Side-chain swaps in a nanobody against a bacterial Bro-N domain protein

The target was a bacterial Bro-N domain-containing protein, possibly just one domain of it.

Target sequence: MDTHLAVFEGKQIRKLMHHGEWWFSVTDICTVLTESPDGGAYWRKLKQRLLEEGSQVVTFCHGLKLEASDGKKYETDCANTEGVFRIIQSIP

Starting nanobody, numbered sequentially along the chain: QVQLVESGGGLVQAGGSLRLSCAASGFTYRILYRAWYRQAPGKEREWVAAIIIIGNSTKYADSVKGRFTISRDNAKNTVYLQMNSLKPEDTAVYYCYVLGRGHYWGQGTQVTVSA

Backbone model:
């Protein structure tokens, strides 16, 4: 499965076709939302808070292999459109 | 400077329709998510409808599915909420919302649905 890019105002969000729908890198979404060069760190803190609160939002995320800047694929939390919506709804 | 301006609210009888508009200006950066929320007196603000721009998808609260439609006009940088088959329980202040480099809210527009 090839990693694809959605370009959003000069920022790239990785996506992958999985089981007939698009899945998006959660860390890339967090980078766009926070202007943080480290959207992974932002997502880790948010994910921890959601899990501690007993939120079901994290159940919409799946680890999928996406290509990183070094050309290698790494397991990365991804969400389909429903999951992206749920994550956005959870940002304080 | 960033502004969101709602319009289109008013008084309407049950079964009627209104179209709300939210014009956005001053955004020189990405907007990922545009939505409508509403707040009735004595209640918490609730989500109504959204456009998830990256997924090119719309979502609706169960209470408005089939009656409300969210849409956008990119040339005018405006999002609309078409509200049909209005009920008295739809009475609220409606707020448009943008998520981009922060959280941005409009001032709100009153929608009142009389029995």
């Amino acid at each position: 499965m090839d990693t694809h890019l959605a370009v959003f105002e000069g920022k790239q969000i990785r996506k992958l076709m999985h089981h007939g729908e698009w899945w998006f890198s959660v860390t890339d979404i967090c980078t766009v939302l926070t202007e943080s060069p480290d959207g992974g760190a932002y997502w880790r803190k948010l994910k921890q808070r959601l899990l501690e609160e007993g939120s079901q939002v994290v159940t919409f995320c799946h680890g999928l292999k996406l290509e990183a800047s070094d050309g290698k694929k790494y397991e990365t939390d991804c969400a389909n459109t429903e999951g992206v919506f749920r994550i956005i709804q959870s940002i304080p | 400077q960033v502004q969101l301006v709602e319009s289109g609210g008013g008084l309407v009888q049950a079964g009627g329709s209104l179209r709300l508009s939210c014009a956005a200006s001053g955004f020189t950066y990405r907007i990922l998510y545009r939505a409508w929320y509403r707040q009735a007196p004595g209640k918490e603000r609730e989500w109504v409808a959204a456009i998830i721009i990256i997924g090119n998808s719309t979502k609706y609260a169960d209470s408005v599915k089939g009656r409300f439609t969210i849409s956008r006009d990119n040339a005018k940088n405006t999002v609309y909420l078409q509200m049909n088959s209005l009920k008295p329980e739809d009475t609220a202040v409606y707020y448009c919302y943008v998520l981009g480099r922060g959280h941005y809210w409009g001032q709100g527009t009153q929608v009142t649905v009389s029995a």

Every structure and effect reported here was computed rather than measured.

The first mutant carried A50T in CDR2, where the binder's Ala50 only grazed the target's helical Phe85. Once this swap was introduced, the nanobody became a weaker predicted binder, and the starting design remained the current lead. No reliable bound arrangement emerged, so the cause was uncertain, though branched threonine may have crowded the phenylalanine ring.

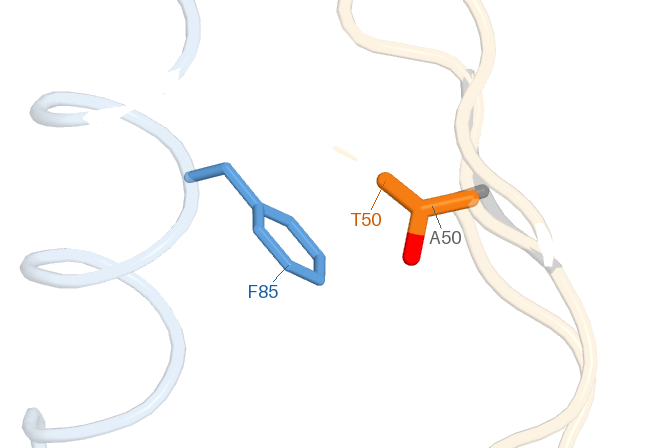
A50T beside Phe85, with the old side chain in gray, the new one in orange and target residues in blue. In every panel, a dashed line is a polar contact in that particular model; the text goes by what most predictions agree on, which may be fewer bonds.

The next mutant paired S57N in CDR2 with R101G in CDR3. The binder's Ser57 had brushed the target's Thr81, and its Arg101 had rested against the target's Glu35. Predicted binding moved downward, and the pair was dropped. The complex could not be modelled with confidence, and neither swap could be blamed individually.

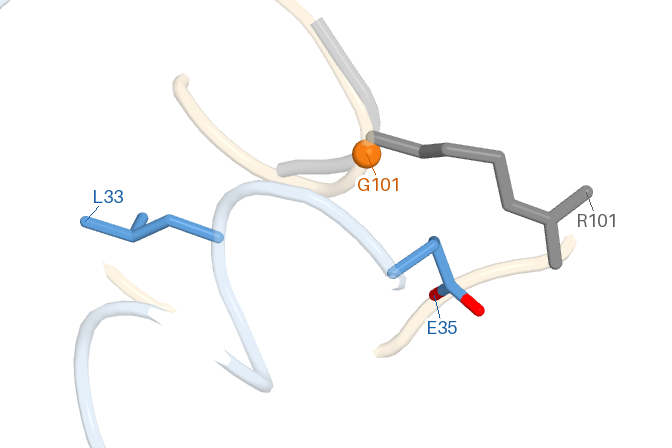
R101G near the target's Leu33 and Glu35, with the mutant overlaid on the earlier design's pose.

Y29S and R30S came together in CDR1. The binder's Tyr29 had scarcely reached the target's Glu9, whereas Arg30 had lain against the target's Phe8, Glu9 and Lys11, with a backbone hydrogen bond to Glu9 and a salt bridge to Glu35. The pair was a predicted gain for binding and became the current lead. Ser29 only skimmed Glu9 and Glu35, and Ser30 kept just the Phe8 contact. These sparser contacts did not explain the gain, although smaller side chains may have let the loop settle more easily.

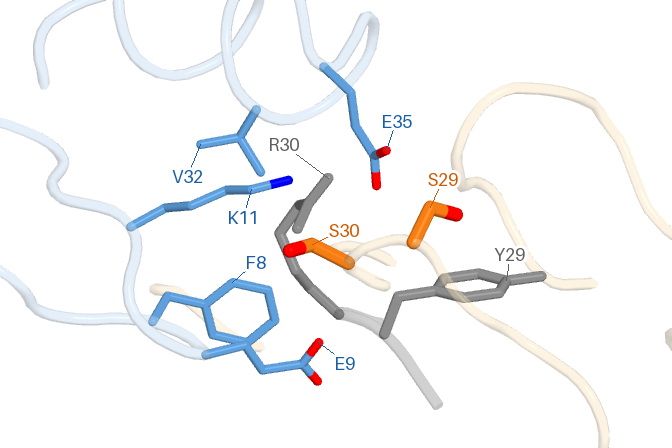
R30S and Y29S near the target's Phe8, Glu9, Lys11 and Glu35.

H103K changed a CDR3 histidine that lay against the target's Ile91 and Pro92 and hydrogen-bonded to the Pro92 backbone. The modelled hold on the target was neither tighter nor looser, so the current lead stayed. Lysine kept the hydrogen bond and the Ile91 contact, apparently standing in for histidine, while the binder's Tyr33 gained a hydrogen bond to the target's Gln89.

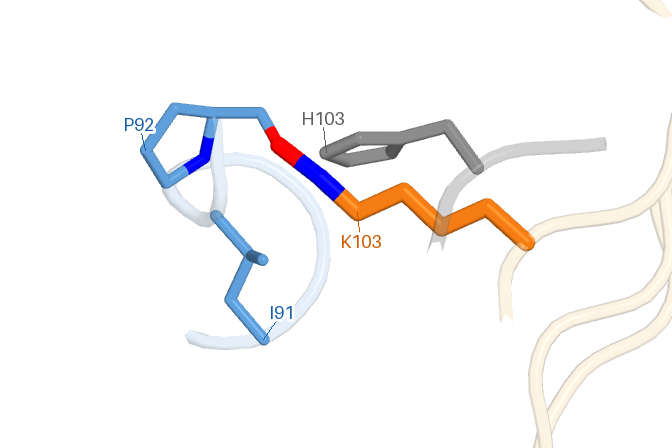
H103K beside the target's Ile91 and Pro92.

H103A replaced the same histidine, at the target's Ile91 and Pro92, with a much shorter residue. With this swap, the nanobody was predicted to bind about as well as before, and the current lead was unchanged. Alanine made no lasting contact with the target, suggesting that the histidine's interactions had contributed little.

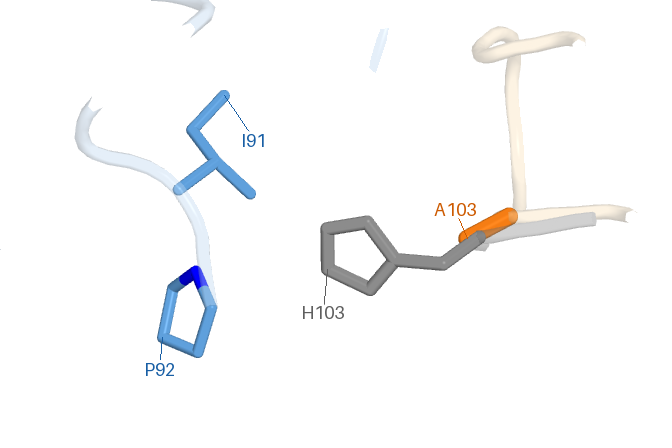
H103A with the target's Ile91 and Pro92.

I53A shortened a CDR2 residue that sat against Phe8 on a target strand. Predicted binding showed no clear movement, and the swap was not kept. Alanine still reached Phe8. Elsewhere, the binder's Ala50 and Ile52 gained contacts with the target's Phe85 and Val84, respectively, while its Leu32 and Trp47 lost some packing. These shifts may have offset one another.

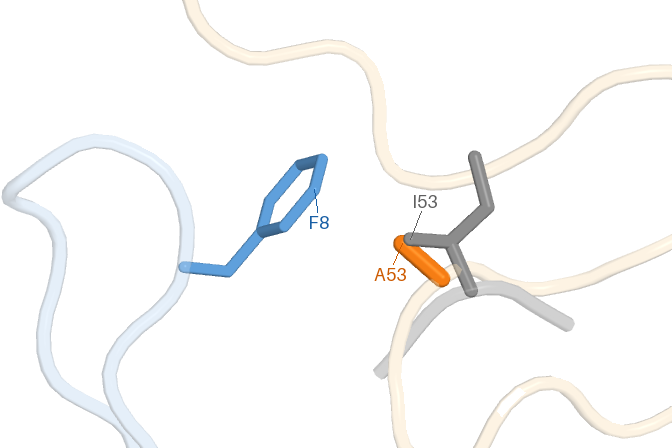
I53A against the target's Phe8.

The following mutant combined S30T and S57A. The binder's Ser30 had leaned on the target's Phe8, and Ser57 had only brushed the target's Thr81. I read the result as a predicted gain, and this mutant became the current lead. Thr30 added packing on the target's Val32 and a backbone hydrogen bond to Glu35. Ala57 and Ala50 met the target's Phe85, and Tyr33 bonded to its Gln89, though Arg101 lost a salt bridge to Glu35. Better nonpolar coverage of Phe85 plausibly helped, but neither swap could be credited separately.

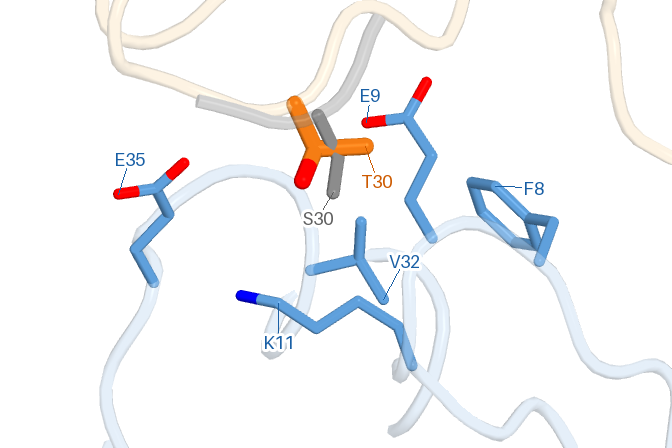
S30T among the target's Phe8, Glu9, Lys11, Val32 and Glu35.

H103K was then made in this background, where the binder's His103 still touched the target's Ile91 and Pro92. The computed hold was essentially unchanged, and the current lead stood. Lysine hydrogen-bonded to the backbones of both residues and lay against Pro92. Such bonds probably earned little because water could satisfy the same groups.

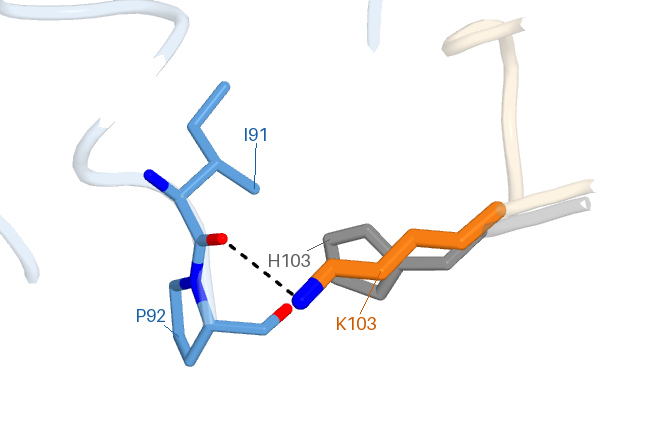
H103K next to the target's Ile91 and Pro92.

Y33N altered a CDR1 tyrosine that rested on the target's helical Phe85, Ile88 and Gln89 and hydrogen-bonded to Gln89. Once it was introduced, the nanobody became a much weaker predicted binder, and the swap was discarded. No dependable pose was found. Small, polar asparagine presumably could not replace the ring's broad contact with this hydrophobic surface.

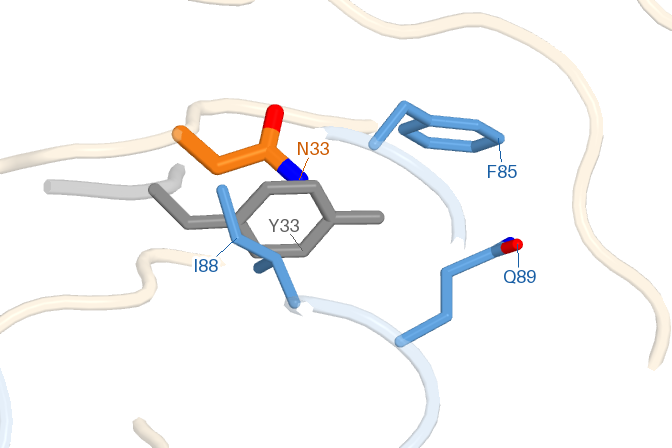
Y33N with the target's Phe85, Ile88 and Gln89.

L32R changed the neighbouring CDR1 leucine, which nestled against the target's Phe8, Val32 and Leu33. Predicted binding went sharply downward, leaving the current lead in place. The binding arrangement again could not be established. A likely cause was the cost of burying a long, charged side chain among nonpolar ones.

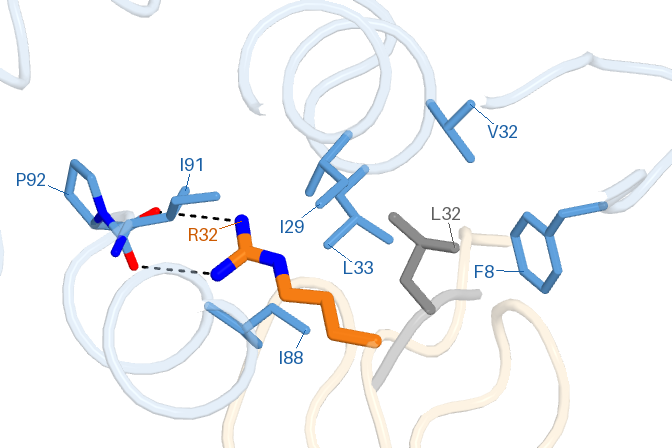
L32R amid target residues including Phe8, Val32, Leu33 and Ile88.

G100Q added a side chain in CDR3, where the binder's Gly100 made only glancing contact with the target's Leu33. The swap was a predicted gain for binding and became the current lead. Glutamine itself hardly touched Leu33, but the adjacent Arg101 formed a backbone-to-backbone hydrogen bond with it, while also approaching the target's like-charged Lys11. The binder's Ala57 reached the target's Thr81, and its Thr30 and Leu32 lost some contacts. The benefit may have been indirect, since replacing glycine restricts a loop's flexibility.

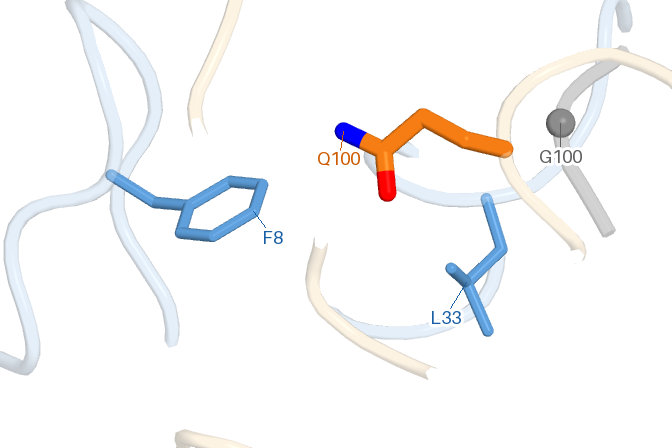
G100Q near the target's Phe8 and Leu33.

L32V and R101G were made together. The binder's Leu32 had touched the target's Phe8 and Leu33, and Arg101 had bonded to the Leu33 backbone while sitting near Lys11. The modelled hold became tighter, making this the current lead. Valine kept the Leu33 contact, and glycine kept the backbone bond without the positive charge. The binder's Ser29 and Gln100 both hydrogen-bonded to the target's Glu35, and Gln100 also bonded to the target's Val32 backbone. Relief of charge repulsion may have helped, but the swaps were not separated, and R101G had earlier belonged to a pair predicted to bind more weakly.

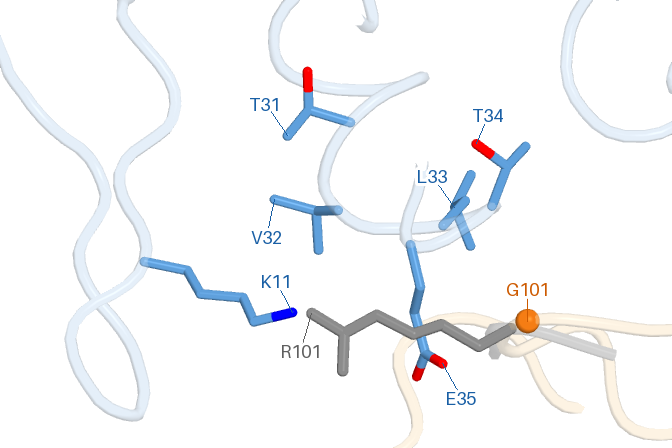
R101G near the target's Lys11, Val32, Leu33 and Glu35.

Another mutant joined A50S with L99F. The binder's Ala50 had lain against the target's Phe85, and Leu99 in CDR3 against its Ile91. With both swaps, the nanobody was neither a tighter nor a weaker predicted binder, and neither was kept. Serine, smaller than the threonine tried earlier, preserved the Phe85 contact, while phenylalanine spread across the target's Leu33, Thr34 and Ile91. Either the extra packing added little or the swaps cancelled out.

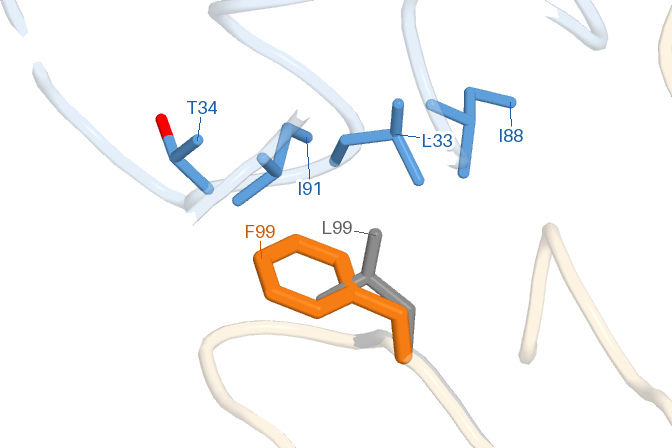
L99F against the target's Leu33, Thr34, Ile88 and Ile91.

S29Y and T30N returned to CDR1, where the binder's Ser29 hydrogen-bonded to the target's Glu35 and Thr30 to its Glu9. The direction of predicted binding was downward, so the current lead remained. Asn30 kept the Glu9 interactions, but Tyr29 lay against the target's Lys11, and both position 29 and the binder's Gln100 lost their bonds to Glu35. Bulkier residues may have disturbed this polar network.

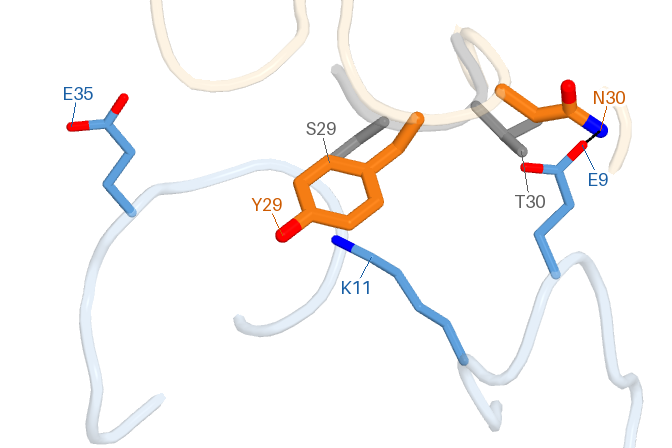
S29Y and T30N with the target's Glu9, Lys11 and Glu35.

T30S alone removed a methyl group from the binder's Thr30, which touched and hydrogen-bonded to the target's Glu9. This counted as a predicted gain and became the current lead. Serine lay against the target's Phe8 and Glu9 and made a backbone hydrogen bond to Lys11, while the binder's Ser29 switched its bond from Glu35 to Lys11. The binder's Val32 and Ile52 gained packing, though its Ile54 left the target's Phe24. The smaller residue probably fitted this background better, and the earlier gain from S30T with S57A may have owed more to the alanine.

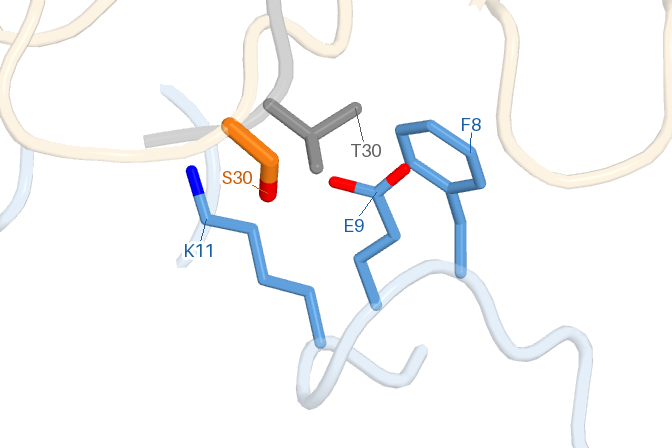
T30S beside the target's Phe8, Glu9 and Lys11.

G55I placed a branched side chain in CDR2, where the binder's Gly55 had scarcely met the target's Ala6. The predicted hold on the target tightened, and the mutant became the current lead. Isoleucine settled against the target's Phe24, probably covering a hydrophobic strand surface that glycine could not reach.

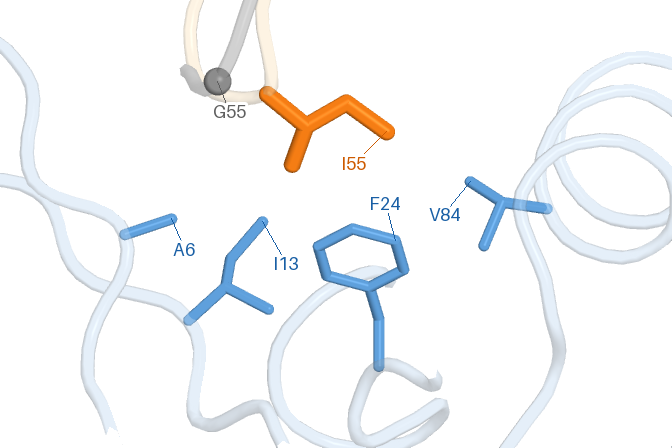
G55I among the target's Ala6, Ile13, Phe24 and Val84.

Y33R replaced the binder's tyrosine where it rested on the target's Phe85 and Ile88. Once it was introduced, the nanobody became a far weaker predicted binder, and the swap was set aside. Arginine touched the target's Leu33 and Ile88 but not Phe85, and the binder's Ile52 and His103 lost contacts too. A flexible, charged side chain was apparently a poor substitute for the ring on this nonpolar patch.

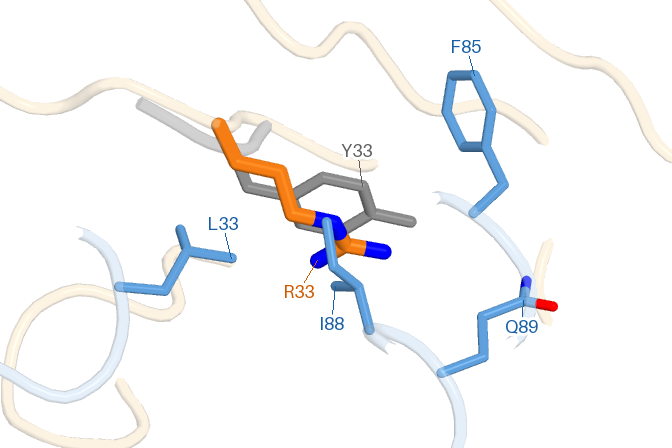
Y33R with the target's Leu33, Phe85, Ile88 and Gln89.

Y33W was combined with K59I in CDR2. The binder's Tyr33 had covered the target's Phe85 and Ile88, while Lys59 had touched Phe85 and formed a salt bridge with the target's Glu82, near the like-charged Arg86. Predicted binding fell steeply, and the current lead was retained. Tryptophan kept both of tyrosine's partners and isoleucine kept Phe85, but the salt bridge disappeared, and the binder's Ile52, Ile54 and Ala57 each lost some packing. The oversized ring, the missing charge pair or both could have been responsible.

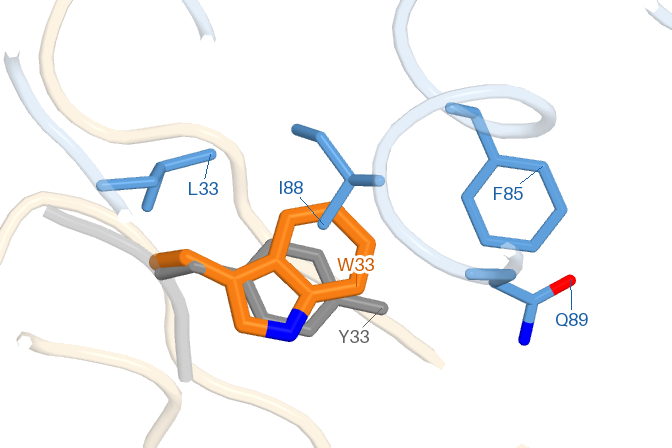
Y33W with the target's Leu33, Phe85, Ile88 and Gln89.

The best design overall was the lead established by G55I. It differed from the start by Y29S, R30S, L32V, G55I, S57A, G100Q and R101G, and had a confidently modelled interface and far better predicted binding.

Final sequence: QVQLVESGGGLVQAGGSLRLSCAASGFTSSIVYRAWYRQAPGKEREWVAAIIIIINATKYADSVKGRFTISRDNAKNTVYLQMNSLKPEDTAVYYCYVLQGGHYWGQGTQVTVSA

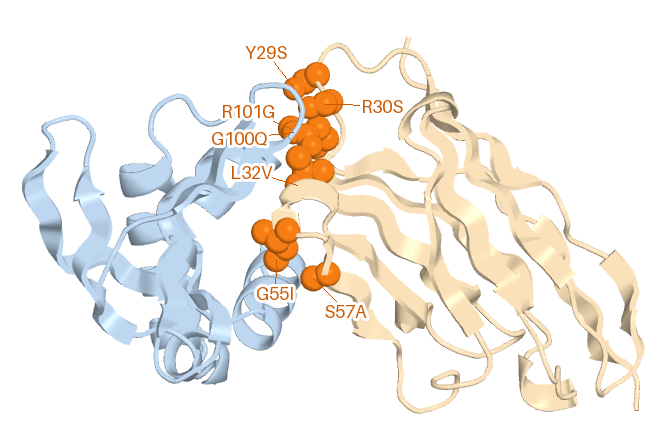
The whole final complex, with the target in pale blue, the binder in pale orange and side chains that differ from the start as orange spheres.

For this target, the predictions favored a hydrophobic centre with modest polar residues around it. The target's Val84, Phe85 and Ile88 were covered by the binder's Tyr33, Ile52 and alanines at 50 and 57, and every mutant lacking Tyr33 had much weaker predicted binding. Position 32 suited leucine or valine against the target's Leu33. Binder isoleucines at 54 and 55 covered the strand surface around Phe8, Ile13 and Phe24.

Around that centre, the predictions favored serines at binder positions 29 and 30, glutamine at 100 and, alongside valine at 32, glycine at 101, together engaging the target's Lys11, Glu35 and the backbone of Val32 and Leu33. The binder's Lys59 seemed worth keeping opposite Glu82, although it was never tested alone, while positions 53 and 103 tolerated alanine. The predictions argued against arginine at 32 or 33, asparagine at 33, threonine at 50 and bulky pairs at 29 and 30.